Mutating a minibinder against a Pseudovibrio phage tail terminator-like protein

Target, the phage tail terminator-like protein from Pseudovibrio: MSENSIYMALGEHLQTLTLPPIIEGIVWAGYPTGAQPENYLYVQMLPNNPVTNSVGGTGGQLRGLWQVDVVLLRAPDKGPYEAREVAEAIRRHYSGQKLYRDGRQIIIPSIPTIAPPLIEGAYITVPVTIEYQSPIYEA

Starting binder: MSLEEIIEEAERLLDEEDYDGAVEFFEDLIEEEGPANLFPPTPEGQELQMLYFRARRARRRARARRQ

This is the structural model for those sequences.
């Protein structure tokens, strides 16, 4: 229902970004993907508890995190700097956006957060965390 | 073109090792349809986008071998 409209809006918006050439794939969490590319975005929606008005019925909001992880296979010229360049492109693409889908507005209320690089084996990951909100009309 | 026709044409170009042609085919479709319409965040869109990224990787690798 509304969660899928939010997912589609955020996912469709990502697809309008001209990806830096270093990125070779997008992996949407929860779907089978086959072989992993070396350098990719890992994307997931993390819904949080809705905000509700328990007294006046004045509405509320669906909310959560749209997380886009920049995942690179490390090399001498492919590390934190390169990962952060991709992360910055994603942050710029979502900053201040208002998206519309299925009659709903999705708002990016904050500047997306770029977390410190995580190094796990041969990979470096830079998470980009994007808060979202979507108004709920009271029935 | 249907999704099946797009996949078939992309796979044909890749099989012929016409990587420049395969990338151009996808980029023409992107300009015509828009990237969000061509590659929605669904299993069908993901499959198609994976072919596009494979074509780009193959072109990049082929160009590197010529240098």
């Amino acid at each position: 229902m509304s969660e899928n409209s939010i997912y589609m809006a955020l996912g469709e918006h990502l697809q309008t970004l001209t990806l830096p050439p270093i990125i070779e794939g997008i992996v949407w969490a929860g779907y089978p993907t086959g072989a992993q590319p070396e350098n990719y975005l890992y994307v997931q929606m993390l819904p949080n508890n809705p905000v509700t008005n328990s007294v006046g019925g004045t509405g509320g909001q669906l909310r959560g995190l749209w997380q886009v992880d920049v995942v690179l296979l490390r090399a001498p010229d492919k590390g934190p700097y390169e990962a952060r360049e991709v992360a910055e492109a994603i942050r710029r693409h979502y900053s201040g956006q208002k998206l519309y889908r299925d009659g709903r507005q999705i708002i990016i209320p904050s500047i997306p957060t770029i977390a410190p690089p995580l190094i796990e084996g041969a990979y470096i990951t830079v998470p980009v965390t994007i808060e979202y909100q979507s108004p709920i009309y009271e029935a | 073109m249907s999704l099946e026709e797009i996949i078939e044409e992309a796979e044909r170009l890749l099989d012929e090792e016409d990587y420049d042609g395969a990338v151009e085919f996808f980029e023409d479709l992107i300009e015509e349809e828009g990237p969000a319409n061509l590659f929605p965040p669904t299993p069908e869109g993901q499959e198609l986008q994976m072919l596009y990224f494979r074509a780009r990787r193959a072109r990049r690798r082929a160009r590197a071998r010529r240098q």

Every structure and every effect on binding described here was computed, not measured in an experiment.

Trial 1. The starting binder received P41A, Q46F and R60Q. Its loop residue P41 had packed against the target's Y7, M8, G11 and W28, with a backbone hydrogen bond to Y7. On the binder's third helix, Q46 had rested on target W28 and R60 had formed a salt bridge with target E24. Predicted binding was weaker. The variant could not be placed reliably, and any of the three mutations may have been responsible.

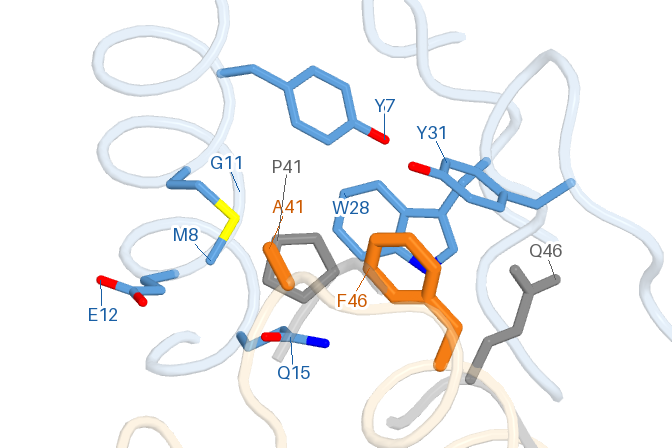
P41A and Q46F near target Y7, M8 and W28, with old side chains in gray, new ones in orange and target residues in blue. Throughout, dashed lines are the polar contacts of just the one model drawn; the text counts only contacts that most of the models share.

Trial 2. F39G removed the side chain of a binder loop residue whose backbone hydrogen-bonded to Q15 on a target helix. The mutation was predicted to destabilize the complex, and no clear binding mode emerged. Glycine can make the same backbone bond, but its flexibility may have loosened the loop.

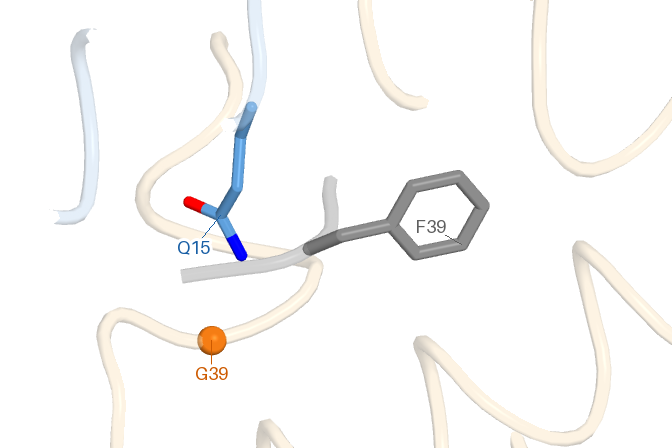
F39G beside target Q15.

Trial 3. F39H put a smaller, polar ring at the same backbone link to target Q15. It was predicted to diminish binding and left the binder's placement uncertain. Since neither glycine nor histidine could replace it, the large nonpolar ring may have helped shape the loop.

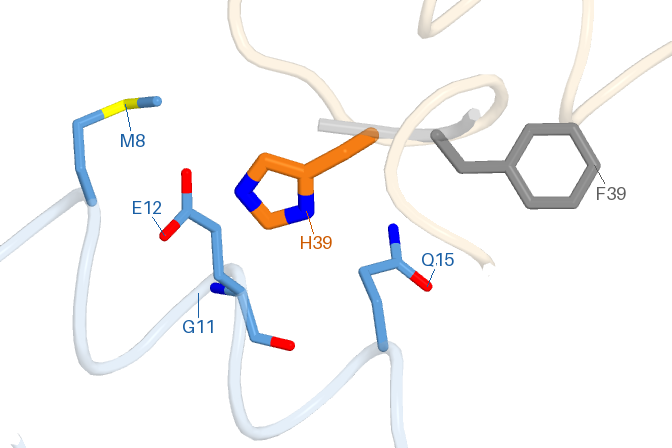
F39H near target M8, E12 and Q15, with the variant laid onto the earlier design's pose.

Trial 4. Q46H and Q49M replaced two glutamines on the binder's third helix, the first lying against target W28 and the second hydrogen-bonded to target Q15. Predicted binding was weaker, with no dependable arrangement of the chains. Methionine could not have reproduced the amide's hydrogen bonding, although its effect could not be separated from that of the histidine.

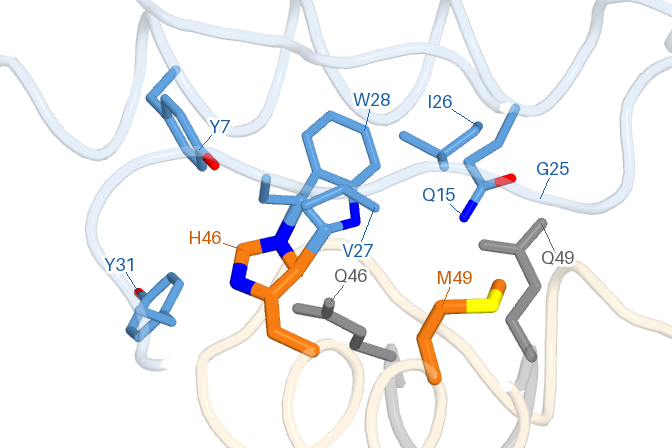
Q46H and Q49M near target Q15, I26 and W28.

Trial 5. F53M changed a third-helix residue that had packed against the target's L19, E24 and G25. Predicted binding was much stronger, and the variant became the running best. M53 kept the contacts with E24 and G25. Binder Q46 now touched target V27 and hydrogen-bonded to the backbone of W28 and Y31, while the binder's loop lost contacts with the target helix at Y7, M8 and G11. A slimmer hydrophobic side chain probably let the third helix settle against the target's strand.

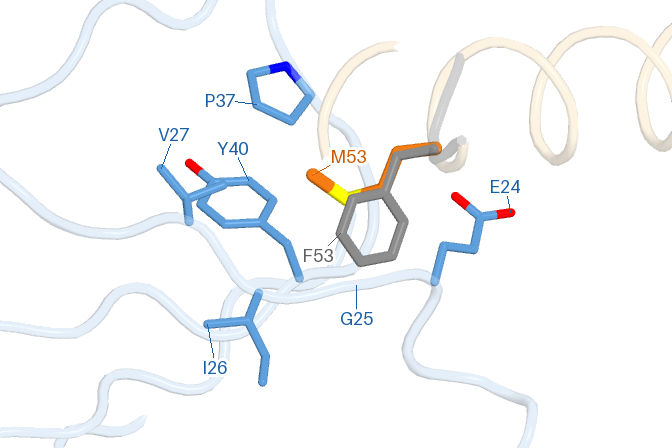
F53M near target E24, G25, V27 and P37, with the old binder laid onto the new pose.

Trial 6. P43M and R60K were made on the running best, where P43 lay against target Y31 and R60 formed salt bridges with target E24 and E38. The pair was predicted to diminish binding. M43 still touched Y31, but K60 found no lasting partner. Binder R57 took over both salt bridges, and binder R56 lost its hydrogen bonds to the backbone of target P21 and I23. Lysine may have been less able than arginine to span two carboxylates, though P43M could also have contributed.

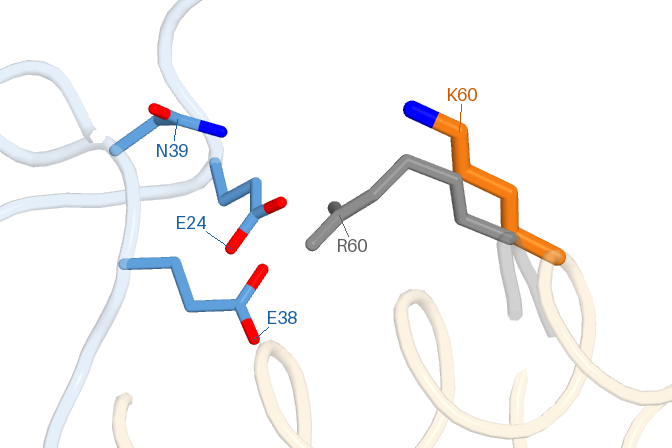
R60K near target E24, E38 and N39.

Trial 7. Q46K, M50F and R61D altered the binder's third helix. Q46 had packed against target V27, W28 and Y31 and bonded to the backbone of the last two, M50 had touched target V27 and T33, and R61 had paired with target E38. Predicted binding was much weaker, and no reliable complex was obtained. Plausible causes included the loss of the glutamine amide, crowding by the new ring and an acid facing E38.

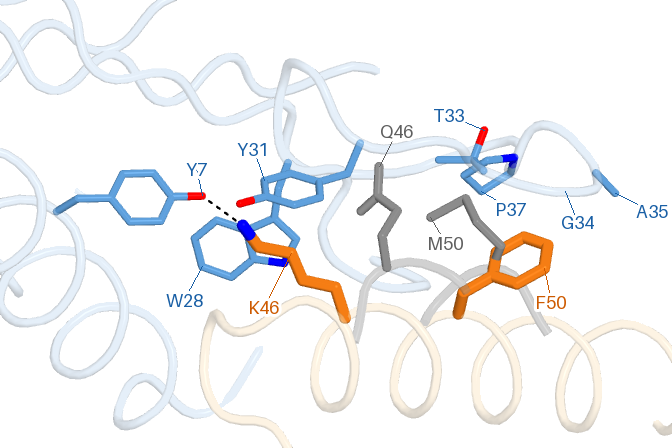
Q46K and M50F near target W28, Y31, T33 and P37.

Trial 8. F39M was combined with M53K. Binder F39 had made backbone hydrogen bonds to target Q15 and W28, and M53 had rested on target E24 and G25. The mutations were predicted to destabilize the complex greatly, leaving its geometry unresolved. Despite the nearby acid, lysine may have been a poor substitute for hydrophobic packing, and the loop had also lost its ring.

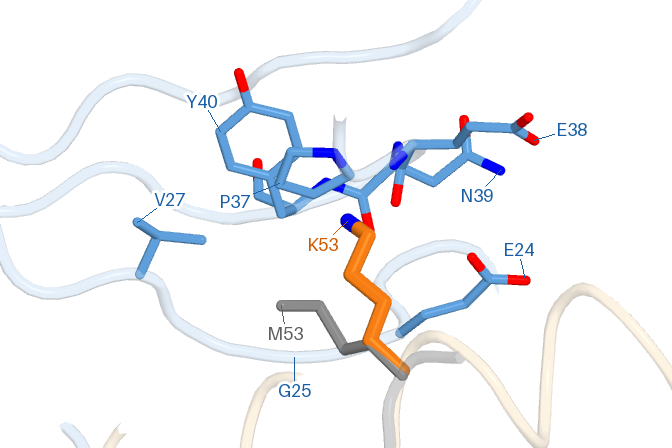
M53K near target E24, G25 and P37, with the variant laid onto the earlier design's pose.

Trial 9. P43E and Q49N changed binder residues that had touched target Y31 and the target's G25 and I26, respectively. They were predicted to boost binding, and both were carried into the running best. E43 remained against Y31, N49 hydrogen-bonded to the backbone of I26, and binder M50 traded target V27 for P37. The shorter amide probably suited the distance to the strand, although neither mutation was tried alone.

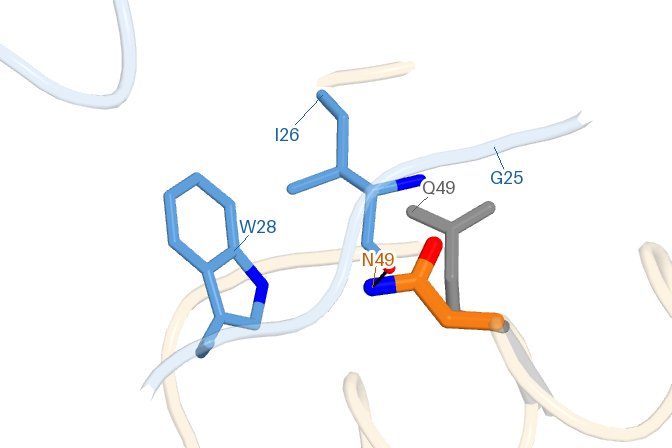
Q49N beside target G25, I26 and W28.

Trial 10. E43D and M53A shortened two binder side chains. E43 had lain against target Y31, while M53 by now reached target E24, G25, V27 and P37. Predicted binding was far weaker, without a well-defined position for the binder. Alanine was probably too small to cover that patch, and aspartate may have fallen short of Y31.

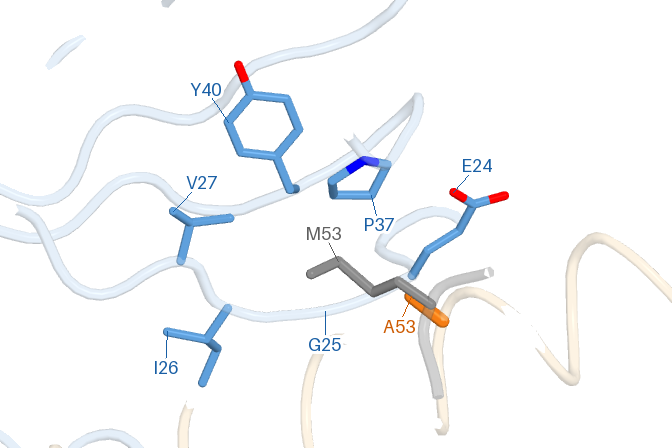
M53A near target E24, G25, V27 and P37.

Trial 11. A36F, T42P and R60Q were introduced together. In the binder's loop, A36 had packed against target E12 and T42 had grazed target Y31. R60 had bridged target E24 and E38 while lying near the like charge of target K78. The combination was predicted to diminish binding sharply, and the chains could not be positioned with confidence. Glutamine could form no salt bridges, and the bulky ring or the proline may have distorted the loop.

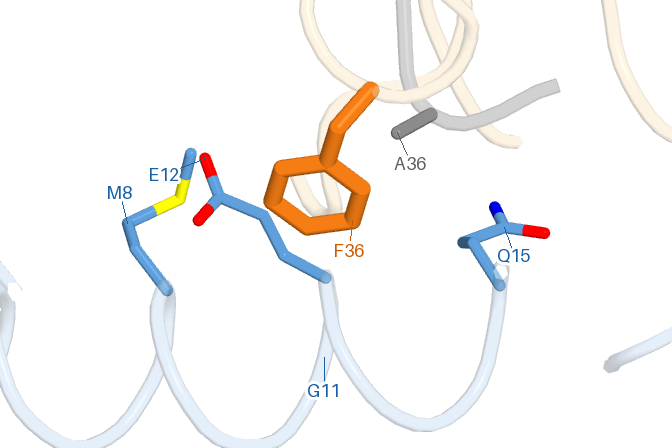
A36F near target M8, E12 and Q15.

Trial 12. T42S and N49V replaced the binder threonine that brushed target Y31 and the asparagine bonded to the backbone of target I26. Predicted binding was much weaker. The binder shifted, and neither new residue held a contact. Binder P40, E43 and R56 also lost their links to target W28, Y31 and P21, respectively. Valine's inability to hydrogen-bond through its side chain was one likely cause, though serine may have shared the blame.

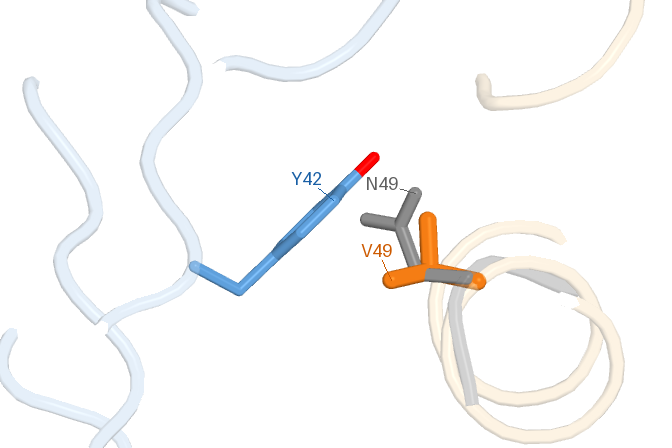
N49V near target Y42, with the old binder laid onto the new pose.

Trial 13. P35D changed a binder loop proline that had only slight contact with target Q15. It was predicted to destabilize the complex substantially. D35 packed against Q15 and made a backbone hydrogen bond to it, but binder F39 and P41 lost their backbone bonds to target W28 and Y31, and binder Q46 stopped packing on W28. The proline had probably held the loop in a shape worth more than the local gain.

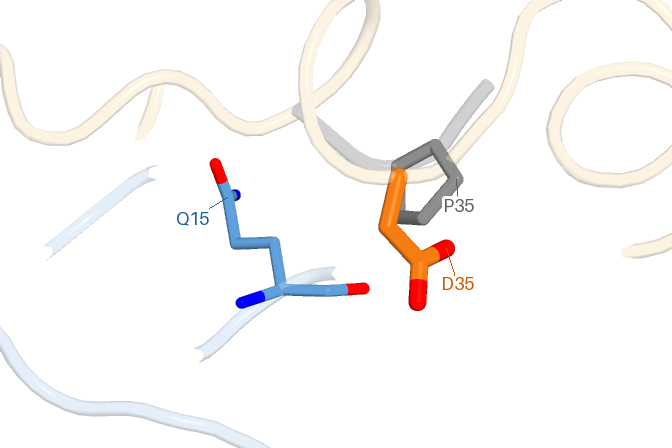
P35D beside target Q15.

Trial 14. T42G removed the binder side chain that skimmed target Y31. Predicted binding became much weaker. G42 lightly touched target W28 and Y31, but the backbone bond from binder P41 to Y31 disappeared, as did the contacts of binder M53 with target P37 and binder R56 with target P21. Threonine, sitting just before the third helix, may have mattered mainly by setting the local backbone shape.

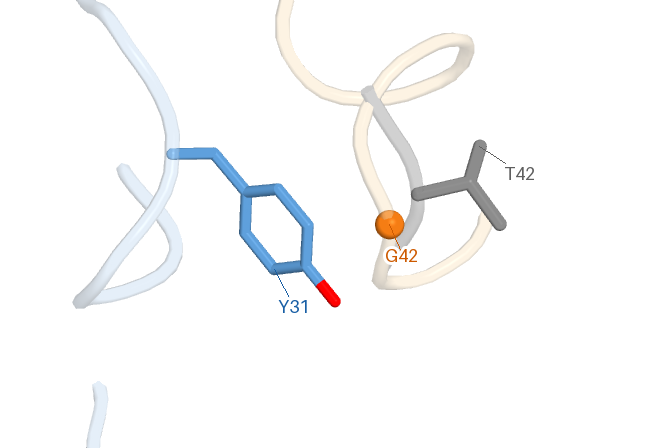
T42G beside target Y31.

Trial 15. Q46E and R61K replaced the binder glutamine bonded to the backbone of target W28 and Y31 and the arginine paired with target E38. Together they were predicted to diminish binding greatly, and no trustworthy structure resulted. Glutamate matches glutamine in shape but cannot normally donate a side-chain hydrogen bond, and lysine has a less extensive charged group than arginine. Either difference could have mattered.

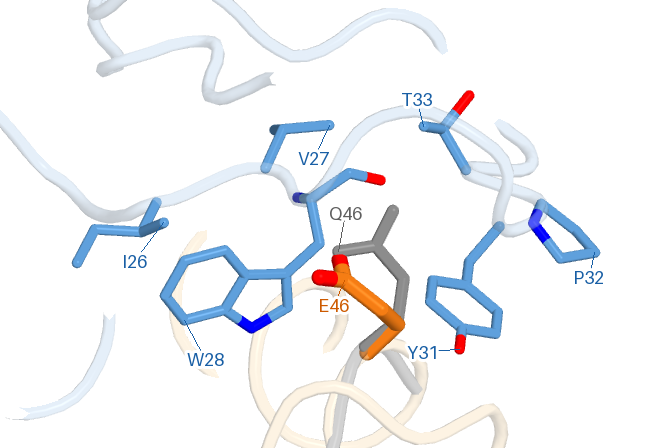
Q46E near target V27, W28 and Y31, with the variant laid onto the earlier design's pose.

Trial 16. R57D put an acid in place of a third-helix arginine that had packed against target E38. Predicted binding was far weaker, and the binding mode became uncertain. Aspartate's short side chain may have brought a negative charge near the target's acids without the reach to make a compensating contact.

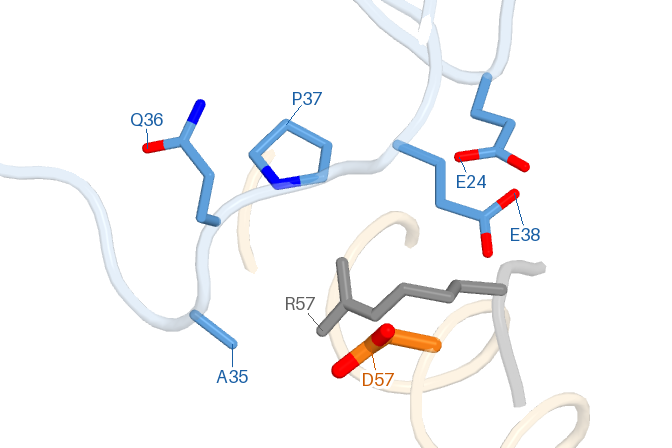
R57D near target E24, P37 and E38.

Trial 17. T42F and M50Y introduced aromatic rings where binder T42 had grazed target Y31 and M50 had packed against target T33 and P37. The pair was predicted to destabilize the complex markedly. F42 touched target M8 and Y31, and Y50 kept T33 and bonded to the backbone of target P32. Binder P41 and R56 also gained contacts. However, binder F39, P40 and P41 lost their backbone bonds to target W28 and Y31, suggesting that the added bulk had displaced the loop.

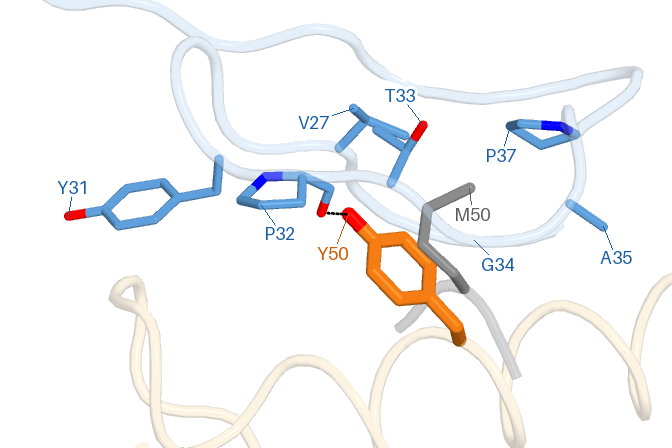
M50Y near target P32, T33 and P37.

Trial 18. Y52F, M53I and R57E were made on the binder's third helix. Y52 had lightly touched target E24, M53 had covered target E24, G25, V27 and P37, and R57 had lain against target E38. Predicted binding was stronger, so all three entered the running best. F52 made no persistent contact, and I53 packed against G25 and P37. E57 sat near the like charge of E24, but packed against E38 and hydrogen-bonded to its backbone. Binder P35 gained a backbone bond to target Q15, while R56 lost its bond to target P21. Glutamate may have reached a backbone partner that aspartate could not, although no single mutation could be credited.

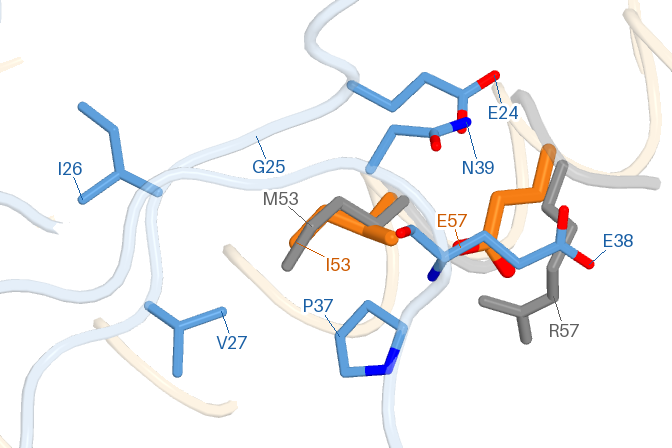
M53I and R57E near target E24, G25, P37 and E38.

Trial 19. M50G removed the binder side chain that packed against target T33 and P37. It was predicted to diminish binding severely, and the binder could no longer be placed reliably. Glycine probably left a gap against the target loop and may also have weakened the binder's helix.

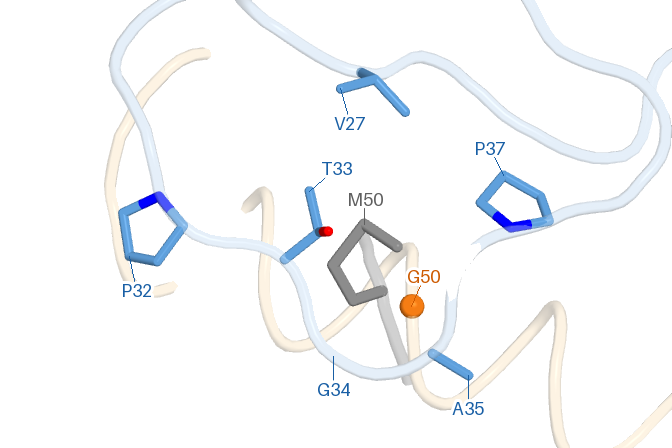
M50G near target V27, T33 and P37.

The best design overall came from trial 18. It differed from the start by P43E, Q49N, Y52F, F53I and R57E, and it had much stronger predicted binding and a confidently modelled interface.

Final binder: MSLEEIIEEAERLLDEEDYDGAVEFFEDLIEEEGPANLFPPTEEGQELNMLFIRAREARRRARARRQ

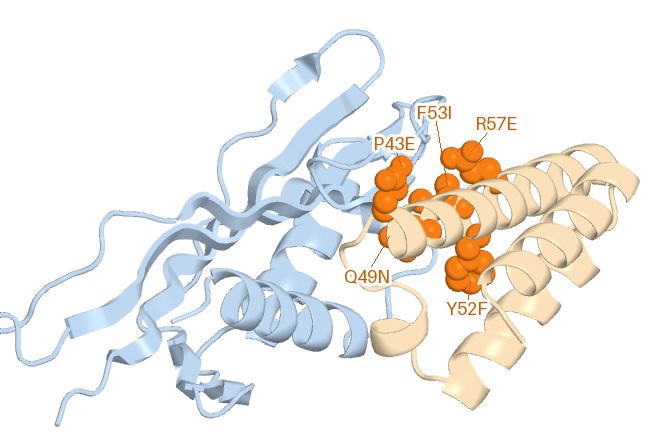
The whole final complex, with the target in pale blue, the binder in pale orange and side chains that differ from the start as orange spheres.

The predictions favored a binder that hydrogen-bonded to the target's exposed backbone from I26 to Y31. Glutamine at binder position 46 and asparagine at 49 supplied suitable amides, while the backbone of binder F39, P40 and P41 bonded to target W28 and Y31. P41 also packed against target Y7, M8 and W28, and binder E43 lay against Y31. Keeping P35, F39 and T42 was favored, probably because they shaped the loop.

Against the target's G25, T33 and P37, the predictions preferred medium-sized hydrophobic side chains: methionine at binder position 50, and methionine or isoleucine at 53. The acidic E24 and E38 of the target were best met by arginines at binder positions 60 and 61. Position 57 accepted glutamate, which bonded to the target backbone, but not aspartate.

The predictions disfavored glycine at binder positions 39, 42 and 50, aspartate at 35 and phenylalanine at 53. Variants with a ring at 50, alanine or lysine at 53, or any replacement at 46, 60 or 61 also fared worse, though always alongside other mutations. New local contacts were not predicted to help when they came at the cost of the loop's backbone bonds to target W28 and Y31.